# Editing a nanobody against a VapC ribonuclease

The target is a VapC ribonuclease from Acidimicrobiia, a member of a family best known as the toxins of toxin-antitoxin systems. The site is largely helical. It takes in the target's Lys24 to Ala28, a stretch from Ser32 to Leu44, and another from Gln61 to Gly75.

Target sequence: MSAWPNCVAMSGDQWFLDASAFIKLLVAEPESEELVRLTDGSPLASSDLLRTEARRAVARQPAYVMRSCDELLAGVHKVRLTPALLDRAGRIPGPGLRSLHAIYVACAEQLGDDLAGFVSYDSRQLAAARELGIRTASPGVL

The starting binder is a 114-residue nanobody: QVQLQESGGGLVQAGGSLRLSCAASGSIFSILNRGWYRQAPGKQREFVAISVYNVTSYAGSVKGRFTISRDNAKNTVYLQMNSLEPEDTAVYYCNVGVGGQEYWGQGTQVTVSA

A model of the two together, with the target as the first chain:
Amino acid sequence: MSAWPNCVAMSGDQWFLDASAFIKLLVAEPESEELVRLTDGSPLASSDLLRTEARRAVARQPAYVMRSCDELLAGVHKVRLTPALLDRAGRIPGPGLRSLHAIYVACAEQLGDDLAGFVSYDSRQLAAARELGIRTASPGVL
Amino acid sequence: QVQLQESGGGLVQAGGSLRLSCAASGSIFSILNRGWYRQAPGKQREFVAISVYNVTSYAGSVKGRFTISRDNAKNTVYLQMNSLEPEDTAVYYCNVGVGGQEYWGQGTQVTVSA
């Protein structure tokens, strides 16, 4: 579907994942089953940071995990890190929010109404996203 | 522990088809990664196909001819092999990732005659 120039009420269907959430699709952890259930059939989105962070995170795993990481990354829509986005990330409220987490939140904010939600397991990142009105989820957490 | 059992191998003429199955049993959690590898006599084991989450990837030599799929209710992964060539002759092994651990089946022989 082409992007529309006018405001049309669109239900977002993309799940935005940070690196820790993305890894749970590759390496089974207690949260993985519910995360797969939540996201199955939906498009995935993230930041260009994921290109680096995901691979760094699985570097010590068996070789098939890196192959899986490459294939799954190829199917994720990744928000580019423009100067404007990085400037915005630097201004996101929450003085305890670290730079990389702020960049993910800014990427999610840029996708706007295209999102079903922002999946994270980091409390400061979730709080920052909620302050900006972004729907959040932590599947598999009480 | 996960245990894997391959089946569906056999002898087929060039141009034919086979469907390999790999059933998983034992202490099974969500299976996130599924793969097929093969080893011809005197050669190193080589990658054939992998499925992770909702994406698939194939070795260039089998792309377009082989299809990996799964049935989660039966904990079974499949490899549909079409347009088989003598060069596809090998023992085929399934491989799954569960809980960050890698498990392998015993293998099933596929022989493609000219």

Residues are numbered sequentially along each chain, without an antibody numbering scheme. All structures and binding outcomes here are computed, not measured.

## CDR1 and the neighboring loops

N33S on the target is a probable wash, as modelled. The binder's Asn33, in CDR1, hydrogen-bonds to the target's Ser68 and Leu26 backbone and rests against Tyr64. The shorter serine only grazes Ser68, so those contacts seem dispensable. The starting design stays.

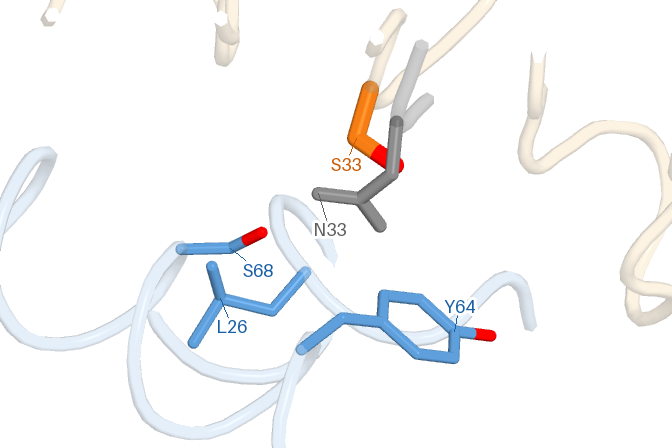
N33S near the target's Leu26, Tyr64 and Ser68, with the old side chain gray, the new one orange and target residues blue. In every panel, a dashed line is a polar contact in that particular model; some don't hold up in repeat predictions, and the text doesn't count them.

After L32I and G99H together, the binder is predicted to hold on about as tightly as the best design so far. In CDR1, Leu32 lies against the target's Leu26, Val27 and Ala28, while isoleucine covers Leu25, Leu26 and Ala28, a similarly greasy patch. In CDR3, histidine only brushes the target's Ala28, as glycine does. Neither edit is kept.

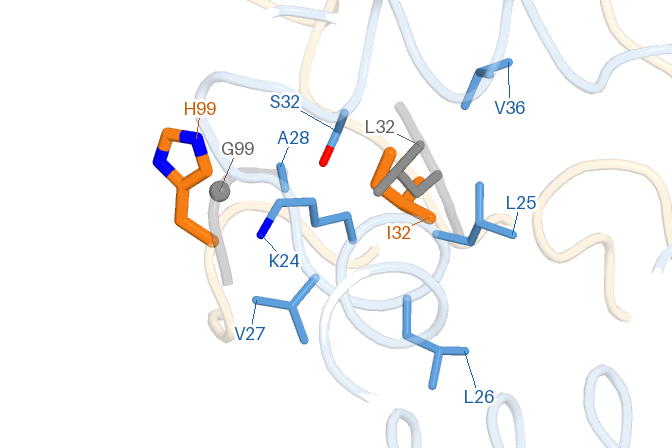
L32I and G99H, with the target's Lys24 to Ala28, Ser32 and Val36.

Versus the best design so far, T56Y is expected to bind equally well. Neither threonine nor tyrosine at this CDR2 position makes lasting contact with the target, so the ring presumably has nothing to work with. Thr56 stays.

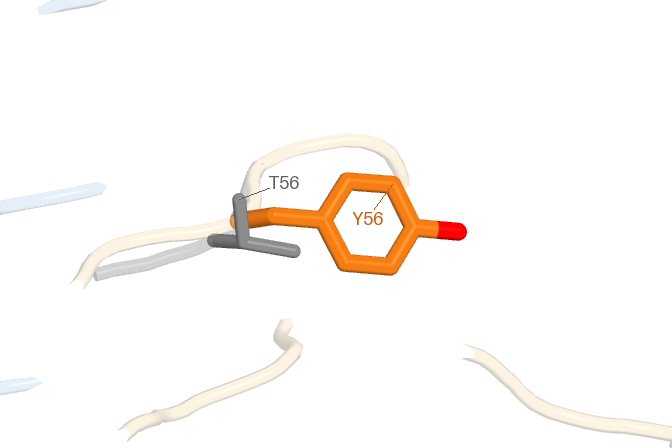
T56Y, with no target residue near enough to draw.

## CDR3 at the target's Val27 and Gln61

The G100L variant comes out as a better predicted binder than the best design so far. The binder's Gly100 only skims the target's Val27, Gln61, Pro62 and Tyr64. Leucine settles against Val27 and Gln61, probably burying surface that glycine leaves open. The binder's Gly99 also gains a backbone hydrogen bond to Tyr64, although its Tyr37 loses one to the target's Arg67. G100L is carried forward.

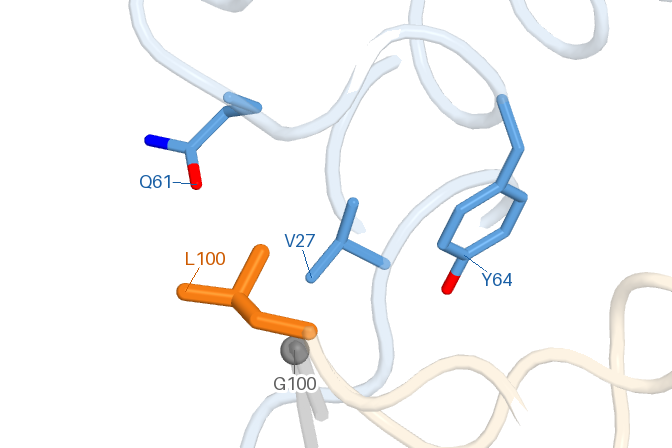
G100L beside the target's Val27, Gln61 and Tyr64.

## CDR2 and CDR1 around the target's Glu71 and Thr39

The modelled interface after S57D is plausibly less stable. The binder's Ser57 hydrogen-bonds to the target's Glu71. Aspartate gives up that bond and puts one negative charge beside another, so repulsion is the likely cost. The edit is dropped.

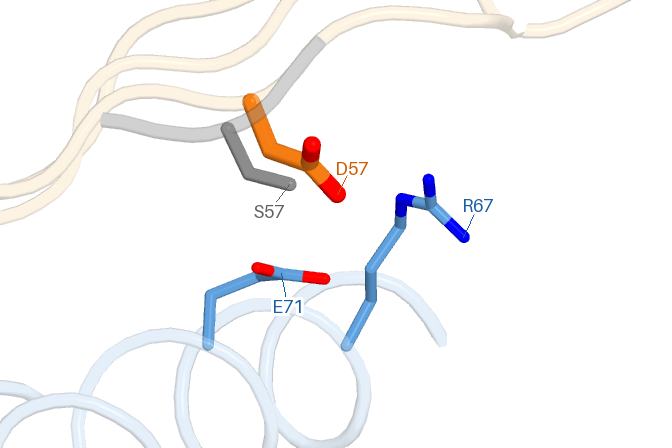
S57D near the target's Arg67 and Glu71.

The predicted effect of Y53F on binding is negative. The binder's Tyr53 nestles among the target's Leu25, Val36, Thr39, Leu44 and Leu72, with hydrogen bonds to the Thr39 side chain and the backbones of Thr39 and Asp40. Phenylalanine retains only the Leu25 and Val36 contacts, and the binder shifts position. The missing hydroxyl suggests that this mostly hydrophobic pocket also needs a polar anchor. Tyr53 stays.

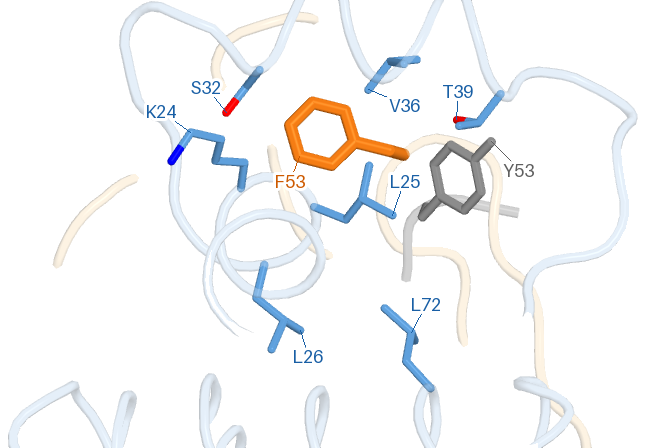
Y53F with target residues including Leu25, Val36, Thr39 and Leu72.

N33S with N54S is a probable wash in the predictions. The binder's Ser33 keeps the asparagine's hydrogen bond to the target's Ser68 but leaves Tyr64. In CDR2, Asn54 just brushes the target's Gly41, and serine there has no lasting partner. Little changes hands, and neither edit is kept.

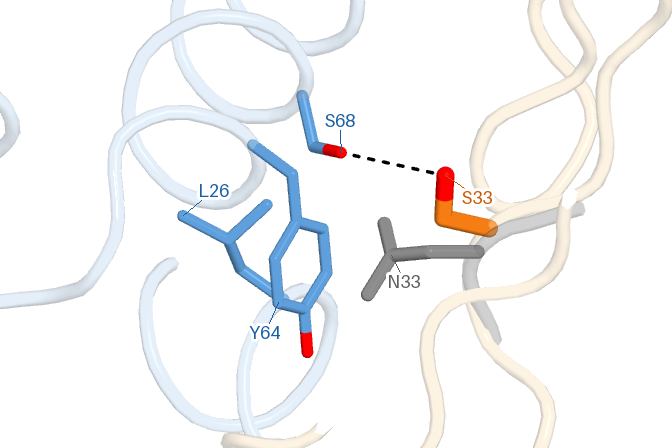
N33S with the target's Leu26, Tyr64 and Ser68.

After Y53N, the binder is predicted to hold on far more loosely than the best design so far. No reliable bound arrangement emerges, so there are no new contacts to compare with tyrosine's. Asparagine can hydrogen-bond, but it is probably too small to fill the pocket between the target's Leu25, Val36 and Leu72. The edit is dropped.

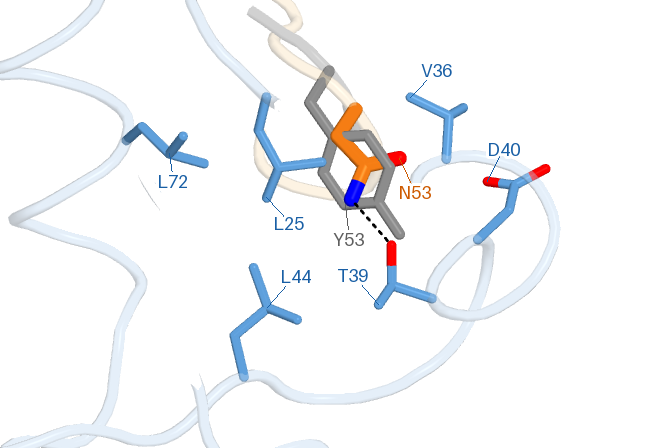
Y53N with the target's Leu25, Val36, Thr39, Asp40, Leu44 and Leu72.

Versus the best design so far, N33S with Y53H is expected to bind better. The binder's His53 still sits against the target's Leu25, Val36, Thr39 and Leu44 and hydrogen-bonds to Thr39, though it lacks tyrosine's backbone bonds and Leu72 contact. Ser33 only grazes the target's Tyr64 and Ser68. Elsewhere, the binder's Leu32 regains the target's Leu26 and Val27, and its Tyr37 bonds to Arg67 again.

Histidine offers both a ring and a polar group, whereas phenylalanine and asparagine each offer only one. That may explain why it fits, but not why the design improves. N33S is neutral earlier, but Y53H is never tried alone, so the gain belongs to the pair. Both are carried forward.

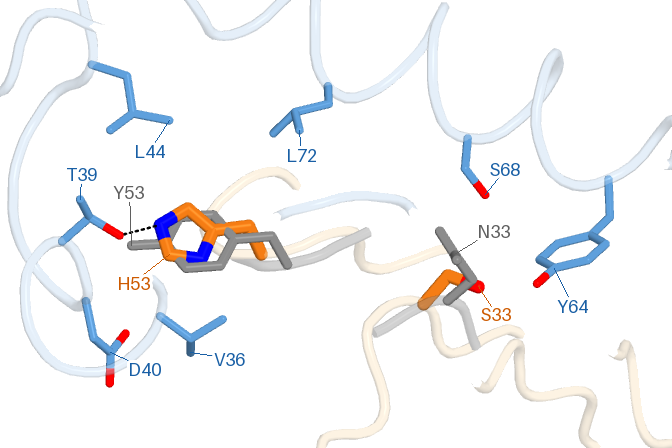
Y53H and N33S with target residues including Val36, Thr39, Leu44, Tyr64 and Ser68.

## CDR3 beside the target's Tyr64

The G99N variant is a better predicted binder than the best design so far. The binder's Gly99 makes a backbone hydrogen bond to the target's Tyr64, while asparagine only lightly touches Ala28 and Tyr64, so its own contacts don't explain the gain. The benefit may be indirect: the binder's Leu100 now reaches the target's Pro62, and its Ser33 engages Tyr64 and Ser68. G99N is kept.

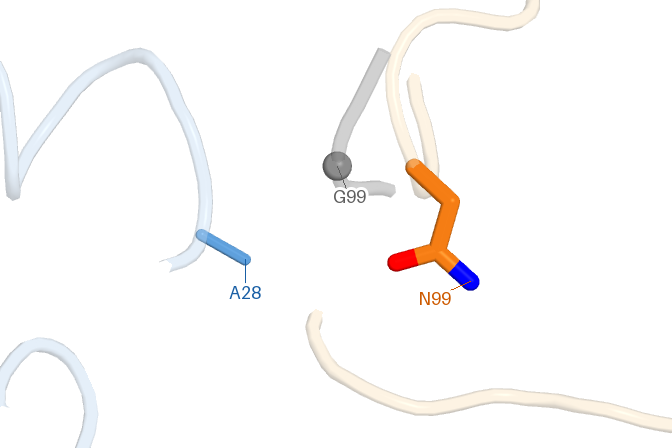
G99N next to the target's Ala28.

The modelled interface after L100G and E102D is plausibly much less stable. The binder's Leu100 covers the target's Val27, Gln61 and Pro62, and glycine trades this for a backbone hydrogen bond with Ala28. The binder's Glu102 forms a salt bridge with the target's Arg67, which the shorter aspartate loses while bonding to Tyr64. The whole binder shifts. Removing leucine undoes an earlier gain, but the damage can't be divided between the two edits. Both are dropped.

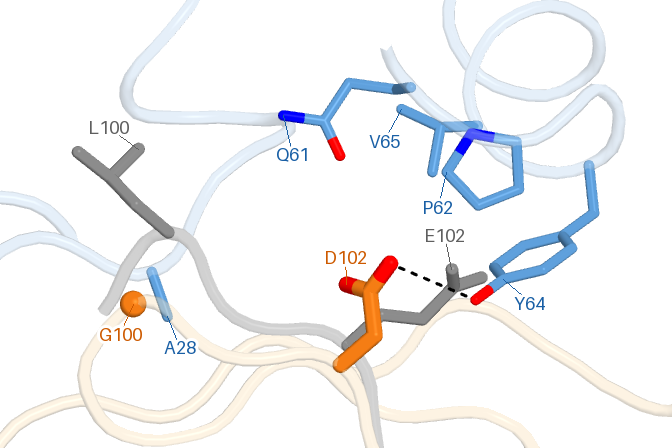
L100G and E102D, with the old binder overlaid on the new pose, near the target's Ala28, Gln61, Pro62, Tyr64 and Val65.

## CDR1 and CDR2 at the edges of the site

The predicted effect of I31P with S57N is positive. In CDR1, Ile31 has no lasting target contact, whereas proline lies against the target's Leu25, Leu26, Val27 and Ala28. Its compact ring suits a nonpolar patch and may also stiffen the loop. The binder's Asn57 keeps serine's hydrogen bond to the target's Glu71 and adds packing there, without aspartate's charge. Either edit could be responsible, and both are carried forward.

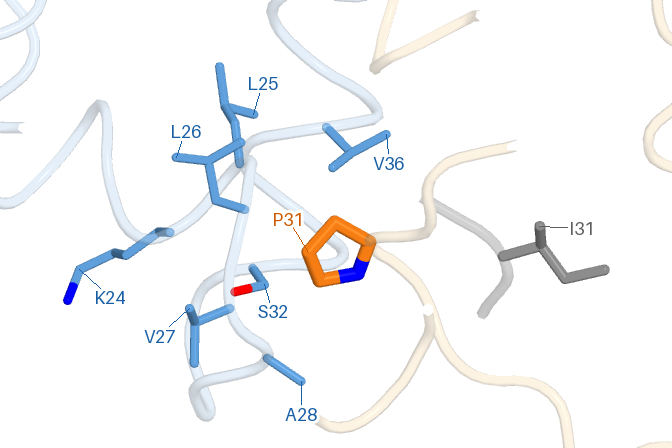
I31P, with the old binder overlaid on the new pose, beside the target's Lys24 to Ala28, Ser32 and Val36.

N54Q on the target is a probable wash, as computed. The binder's Asn54 now hydrogen-bonds to the backbone of the target's Ser42. Glutamine keeps that bond and also bonds to and rests on Gly41, while the binder's His53 loses contact with the target's Leu72. The extra contacts bring no apparent net benefit, so Asn54 stays.

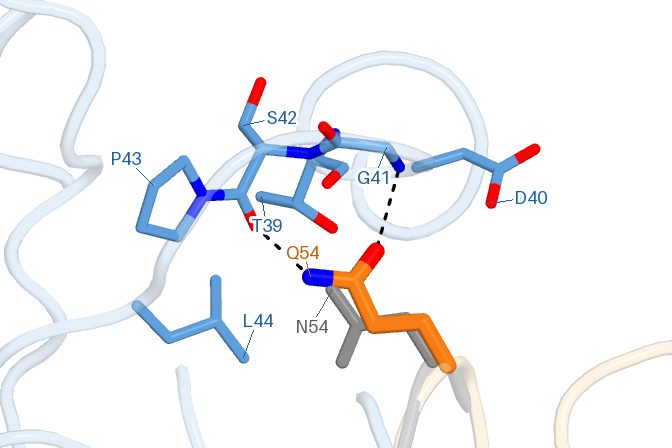
N54Q along the target's Thr39 to Leu44.

## Beside the target's Tyr64 and Ala28

After G97T, the binder is predicted to hold on far more loosely than the best design so far. Gly97, in CDR3, only just meets the target's Tyr64, and threonine presses against it. Meanwhile the binder's Val98 loses its backbone hydrogen bond to Tyr64, and Leu100 leaves the target's Pro62. The branched side chain probably crowds the tyrosine or distorts the loop. Gly97 stays.

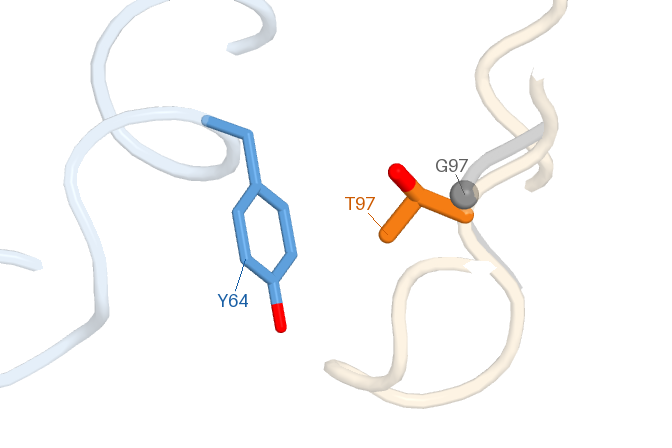
G97T beside the target's Tyr64.

Versus the best design so far, P31R is expected to bind worse. Arginine at this CDR1 position keeps proline's contact with the target's Ala28 but exchanges Leu25, Leu26 and Val27 for Ser32 and Val36. It gains no salt bridge, and a long, charged side chain seems a poor match for the nonpolar patch. Pro31 stays.

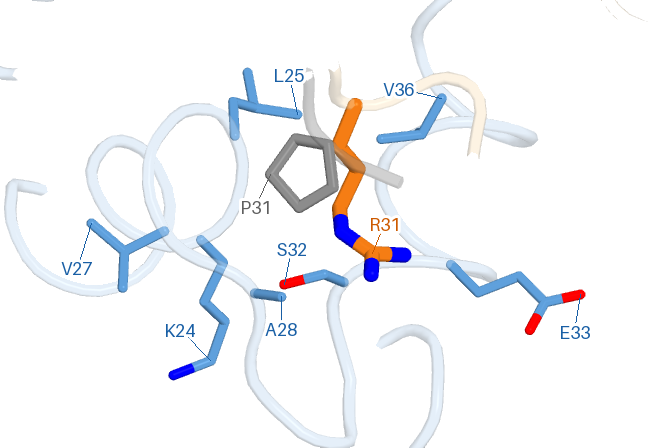
P31R with target residues including Leu25, Val27, Ala28, Ser32 and Val36.

## What this target wants from a binder

The best design overall carries I31P, N33S, Y53H, S57N, G99N and G100L. It is predicted to bind far better than the start, with a confidently modelled interface.

Its sequence: QVQLQESGGGLVQAGGSLRLSCAASGSIFSPLSRGWYRQAPGKQREFVAISVHNVTNYAGSVKGRFTISRDNAKNTVYLQMNSLEPEDTAVYYCNVGVNLQEYWGQGTQVTVSA

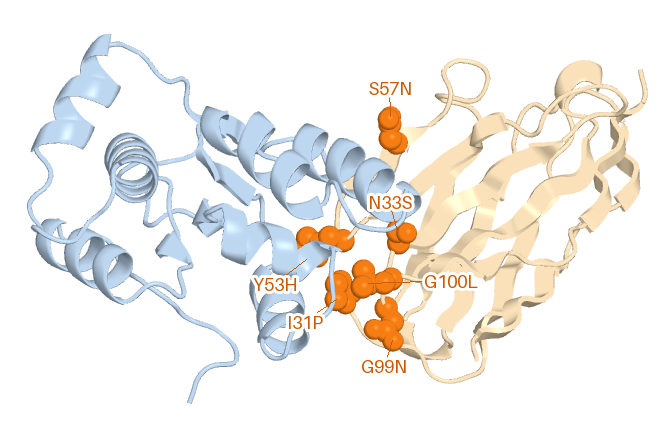
The final complex, with the target pale blue, the binder pale orange and side chains that differ from the start as orange spheres.

In CDR2, the predictions favor a ring that can hydrogen-bond at binder position 53, histidine or tyrosine, set against the target's Leu25, Val36 and Thr39. Position 57 suits a neutral hydrogen-bond donor facing the target's Glu71. In CDR1, compact Pro31 fits the target's Leu25 to Ala28 patch.

In CDR3, they favor glycine at 97, asparagine at 99 and leucine at 100, with backbone hydrogen bonds to the target's Tyr64. The binder's Glu102 and framework Arg70 form salt bridges with the target's Arg67 and Asp40, respectively, though neither is tested alone. Binder positions 32, 33, 54 and 56 appear tolerant of the edits tried.

The predictions argue against a ringless or purely nonpolar side chain at 53, a negative charge at 57, arginine at 31, added bulk at 97, and trimming 100 and 102 together.